Designing a nanobody against ClpS

The surface this nanobody covers is mostly helical, with aromatic and aliphatic side chains among acidic ones and a polar loop alongside. It belongs to the ATP-dependent Clp protease adaptor ClpS from Bacteroidota.

Target: MQKNAGAINQRELPELASKSLDPSGTERQLILFNDEVNTFDFIIDSLIRVCSHTFEQAEQCTLIAHYKGKCVIKTGSDTEVQQCADALTRLKISVEVN

Starting nanobody: ELQLVESGGGLVQAGGSLTVSCAASGFTNSIRGWGWSRQAPGKERELVAAIPSPGFAEYADTVKGRFTISRDNAKNTLYLQMNSLKPEDTAMYYCAAMERLPRVIRGSDYDYWGQGTQVTVSG

All structures are computed, and every outcome comes from comparing predictions rather than measurements. Numbering is sequential along each chain, not by an antibody scheme. Mutations are always in the binder, and each mutant is built on the best design so far, the baseline.

Problem: G107 and Y110 in CDR3 make no steady target contact. Is the G107D/Y110F mutant predicted to bind less well than the start?

Solution: No, predicted binding improves, and this becomes the baseline. Neither new residue engages ClpS, so contacts don't explain the gain.

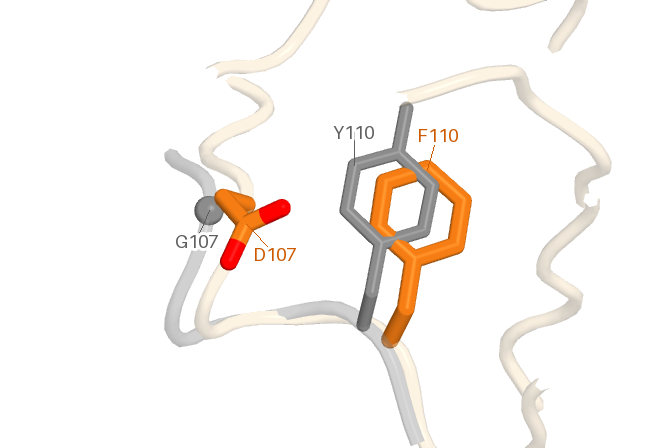
G107D and Y110F, old side chains gray and new orange, with no target residue (blue elsewhere) close enough to draw. In every panel, a dashed line is a polar contact in that particular model; the text counts only contacts that most of the models share.

Problem: N29 in CDR1 and E99 in CDR3 also lack steady contacts. True or false: N29S with E99P would cost predicted binding.

Solution: False; predicted binding is about the same. Neither replacement gains a contact, and the baseline stays.

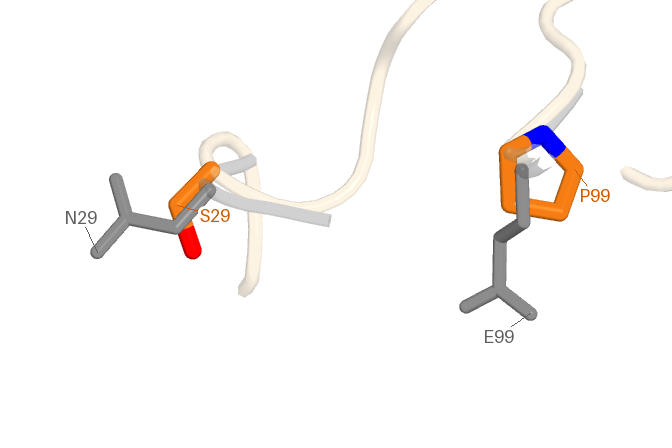
N29S and E99P, with no target residue in range.

Problem: In CDR2, S53 grazes target E59, Q60 and L63, while F56 rests against target L63, I64 and Y67. Do S53T and F56Y tighten or loosen the modelled complex?

Solution: They loosen it greatly. T53 meets target L63, while Y56 trades that contact for target K68. The added hydroxyl may suit this greasy patch poorly, though either mutation could be responsible.

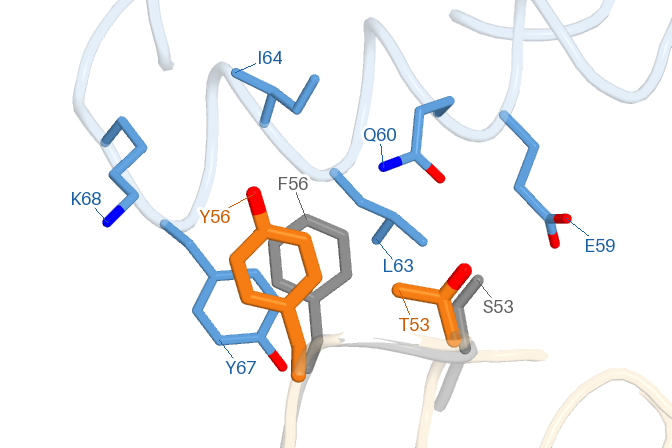
S53T and F56Y beside target L63, I64, Y67 and K68.

Problem: R32 in CDR1 forms salt bridges with target D41 and E59 and touches F55. E58 in CDR2 leans on and hydrogen-bonds to target Y67. Is R32K/E58M expected to bind less well than the baseline?

Solution: Yes, far less well, with no reliable predicted placement. Arginine's reach, glutamate's hydrogen bond or both may matter.

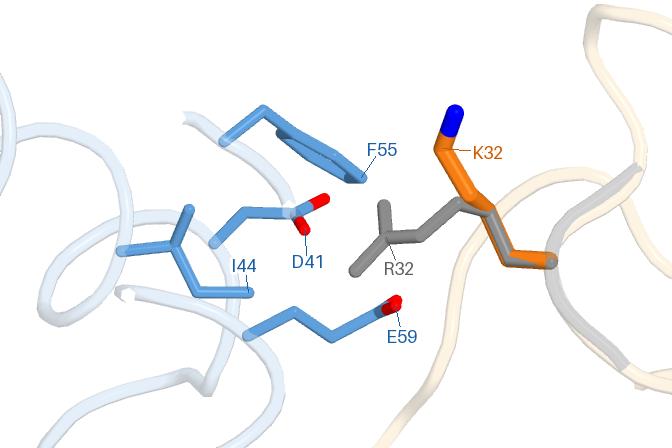
R32K, overlaid on the earlier pose, near target D41, F55 and E59.

Problem: In CDR3, L101 and R103 both touch target F40. R103 also engages target N34, D35, E36, N38 and H66, with a salt bridge to D35. True or false: L101D with R103L would sacrifice predicted binding.

Solution: True, and heavily; the model finds no convincing arrangement. Putting charge against an aromatic ring and removing it beside an acidic loop are both plausible causes.

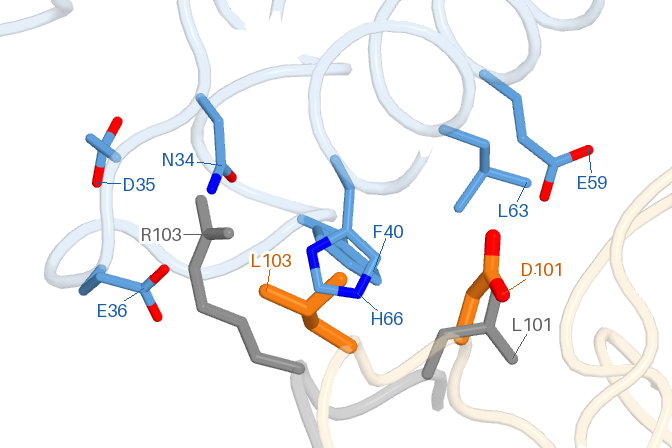
L101D and R103L, overlaid on the earlier pose, near target D35, E36 and F40.

Problem: G33 in CDR1 and E99 in CDR3 have no steady target partners. Do G33I and E99G tighten or loosen the modelled complex?

Solution: They tighten it and join the baseline. Neither engages ClpS, but binder F56 gains target K68, and binder R103 loses its hydrogen bond to target N34. The benefit may come from loop shape or from shedding negative charge.

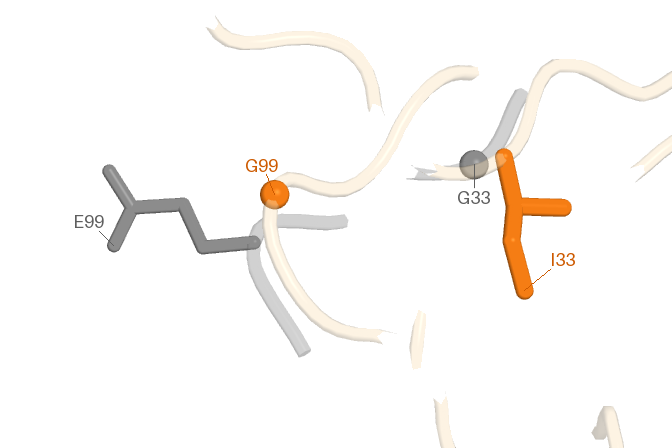
G33I and E99G, with no target residue in range.

Problem: In CDR3, P102 brushes target F40 and D111 has no steady contact. Is P102V/D111E predicted to bind less well?

Solution: Yes, much less well. V102 still only brushes F40. Binder R103 regains target N34, but binder R32 loses its salt bridge to target D41. Proline's rigidity may help shape the loop.

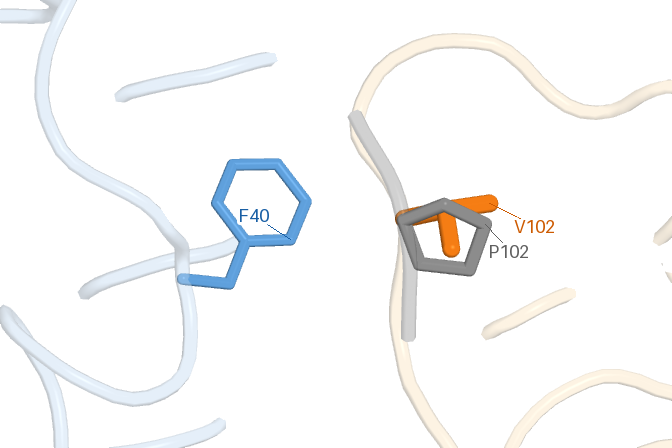
P102V beside target F40.

Problem: Binder F56 covers target L63, I64, Y67 and K68, and binder E58 hydrogen-bonds to that same Y67. True or false: F56Y with E58M would weaken predicted binding.

Solution: True, severely, leaving the pose uncertain. Each mutation has appeared in another losing pair, suggesting that the patch around target Y67 is selective, though neither is tested alone.

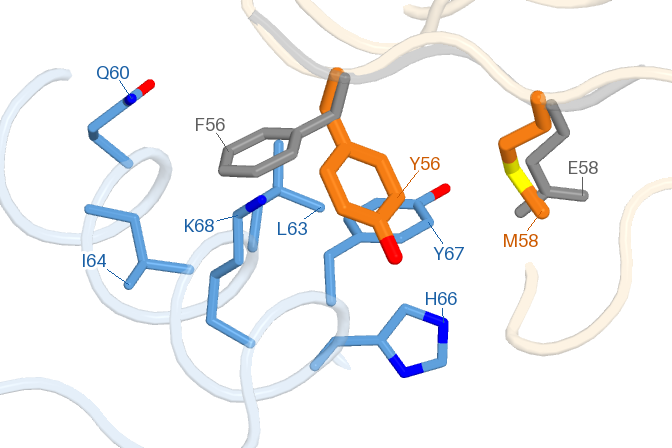
F56Y and E58M, overlaid on the earlier pose, near target L63, I64 and Y67.

Problem: Binder R32 pairs with target D41 and E59, and binder R103 with target D35. In the model, do R32F and R103Y tighten or loosen the complex?

Solution: They loosen it sharply, and no dependable pose emerges. Neutral rings cannot form salt bridges, a likely reason.

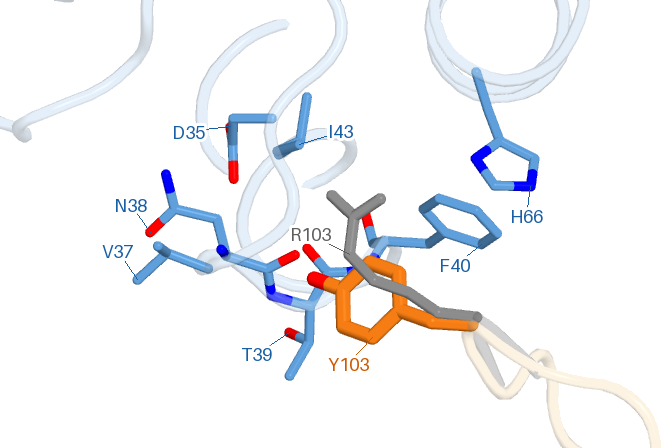
R103Y, overlaid on the earlier pose, near target D35, N38 and F40.

Problem: In CDR2, P52 lies against target Y67, and S53 now hydrogen-bonds to target Q60. Is P52S/S53R expected to bind less well than the baseline?

Solution: No, it is predicted to bind better and becomes the baseline. S52 skims target L63, and R53 forms a salt bridge with target E59. Binder P54 settles against target E59, Q60 and L63, while binder F56 releases target K68. The loop may simply sit better, but neither mutation can claim sole credit.

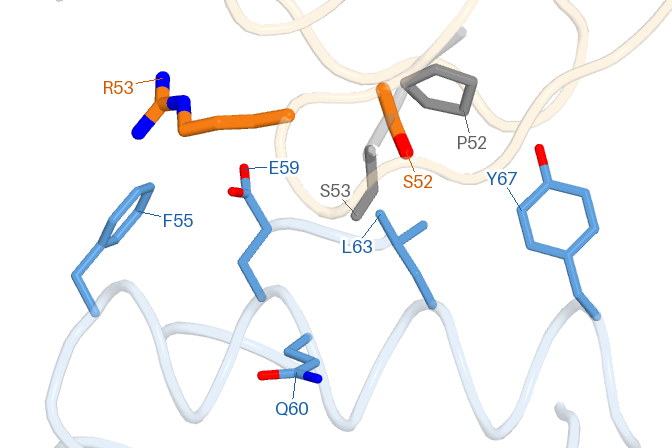
P52S and S53R beside target E59, Q60, L63 and Y67.

Problem: Binder R53 pairs with target E59, and binder P102 grazes target F40. True or false: R53S with P102V would cost predicted binding.

Solution: True, a great deal. S53 hydrogen-bonds to E59, and V102 still grazes F40. Binder P54 loses target Q60, although binder R103 gains bonds to target N34 and D35. P102V again accompanies a large loss, making it the likelier cause.

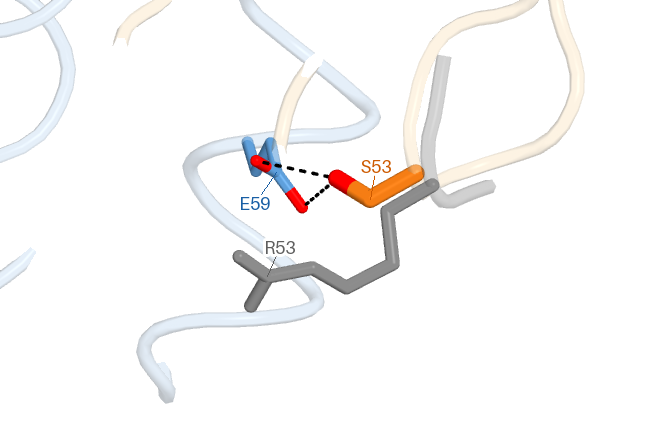
R53S beside target E59, with the old binder overlaid on the new pose.

Problem: Binder E58 holds target Y67, while binder P102 skims target F40. Do E58D and P102G tighten or loosen the modelled complex?

Solution: They loosen it greatly. Both positions keep their contacts, and binder R32 adds target F55, so contacts don't explain the loss. Glycine may leave CDR3 too flexible.

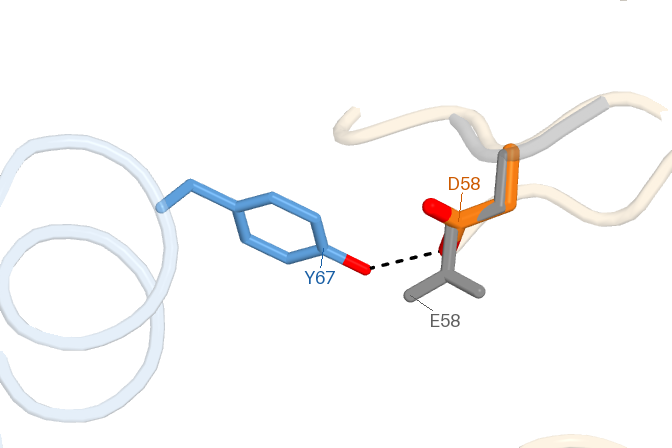
E58D beside target Y67.

Problem: Binder E58 bonds to target Y67. Binder R103 grips the backbone of target D35 and N38, pairs with E36 and touches F40. Is E58W/R103Q predicted to bind less well?

Solution: Yes, by a wide margin. W58 loses Y67, and Q103 keeps only N38 and F40, although binder R32 picks up target F55. The missing polar bonds probably contribute.

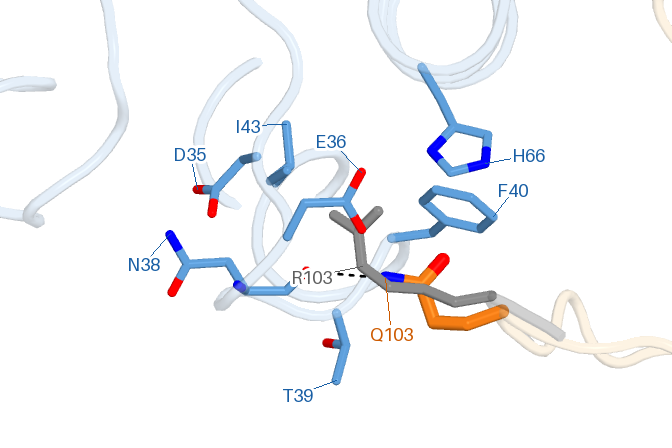
R103Q beside target D35, E36, N38 and F40.

Problem: Binder S52 skims target L63, and binder L101 nestles against target F40 and L63. True or false: S52D with L101D would reduce predicted binding.

Solution: True, drastically, and the model cannot place the binder reliably. Burying carboxylates against hydrophobic side chains is probably too costly.

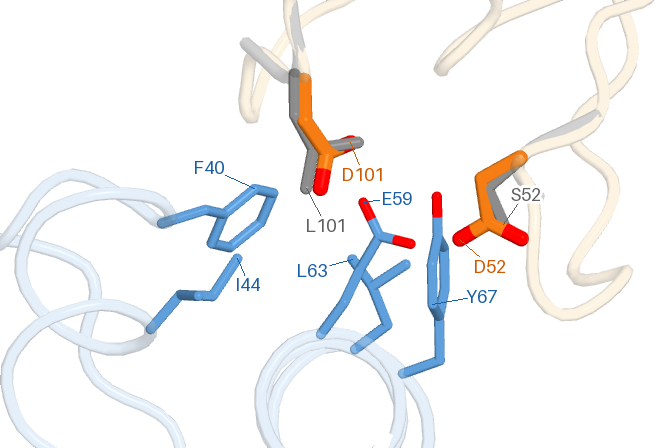
S52D and L101D, overlaid on the earlier pose, near target F40, L63 and Y67.

Problem: In CDR2, R53 pairs with target E59, and A57 has no steady contact. Do R53S and A57P tighten or loosen the modelled complex?

Solution: Neither; it holds about as well, and the baseline stays. S53 hydrogen-bonds to E59, while P57 gains no partner. This salt bridge seems dispensable, which strengthens the case against P102V in the R53S/P102V mutant.

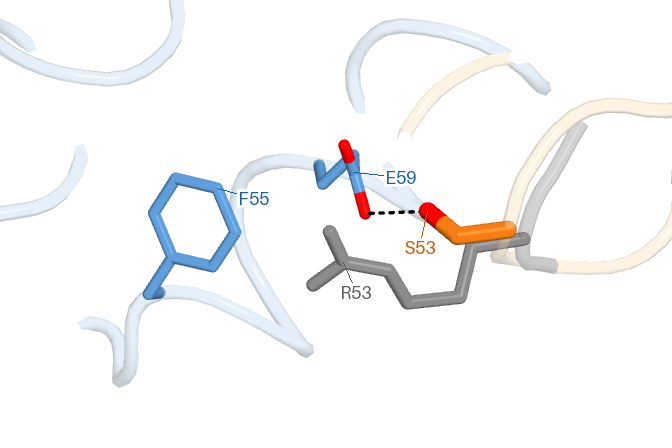
R53S beside target F55 and E59.

Problem: Binder L101 touches target F40 and L63, and binder R103 holds the target's acidic loop and F40. Is L101V/R103Q expected to bind less well?

Solution: Yes, predicted binding falls steeply. V101 loses target L63. Q103 keeps the backbone hydrogen bonds but loses target E36, and binder R32 adds target F55. Both replacements still touch target F40, so lost reach or charge is the likely cause.

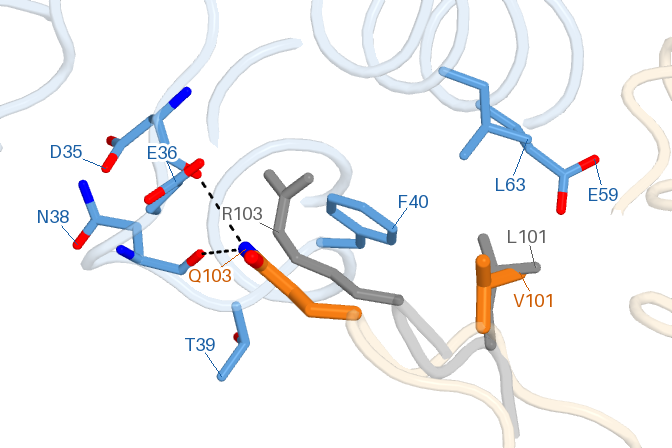
L101V and R103Q beside target E36, F40 and L63.

The best design overall carries G33I, P52S, S53R, E99G, G107D and Y110F. It is predicted to bind far better than the start, with a confidently modelled interface.

Final nanobody: ELQLVESGGGLVQAGGSLTVSCAASGFTNSIRIWGWSRQAPGKERELVAAISRPGFAEYADTVKGRFTISRDNAKNTLYLQMNSLKPEDTAMYYCAAMGRLPRVIRDSDFDYWGQGTQVTVSG

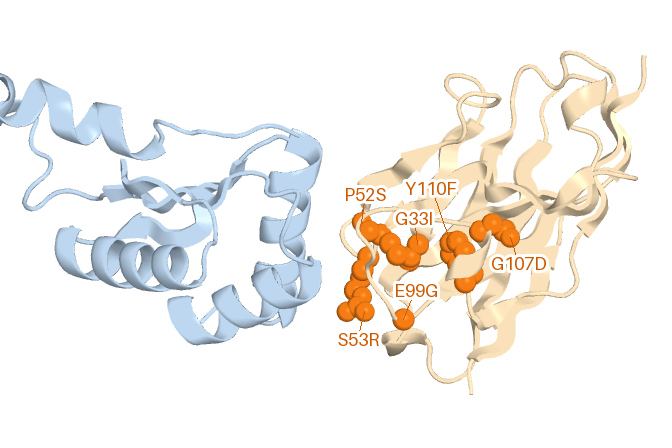
The final complex, target pale blue and binder pale orange, with side chains that differ from the start as orange spheres.

The predictions favor arginine at binder positions 32 and 103, the first facing target D41 and E59, the second the loop around target D35 and E36. They favor hydrophobic binder residues P54, F56 and L101 over the patch formed by target F40, L63, I64 and Y67, with binder E58 hydrogen-bonding to that tyrosine. Binder position 53 appears to accept arginine or serine, while P102 seems worth keeping despite its faint contact. Because mutations come in pairs, these preferences are inferences, but the predictions argue against putting acids on the hydrophobic patch, swapping F56 for tyrosine, or replacing R32, E58, P102 or R103.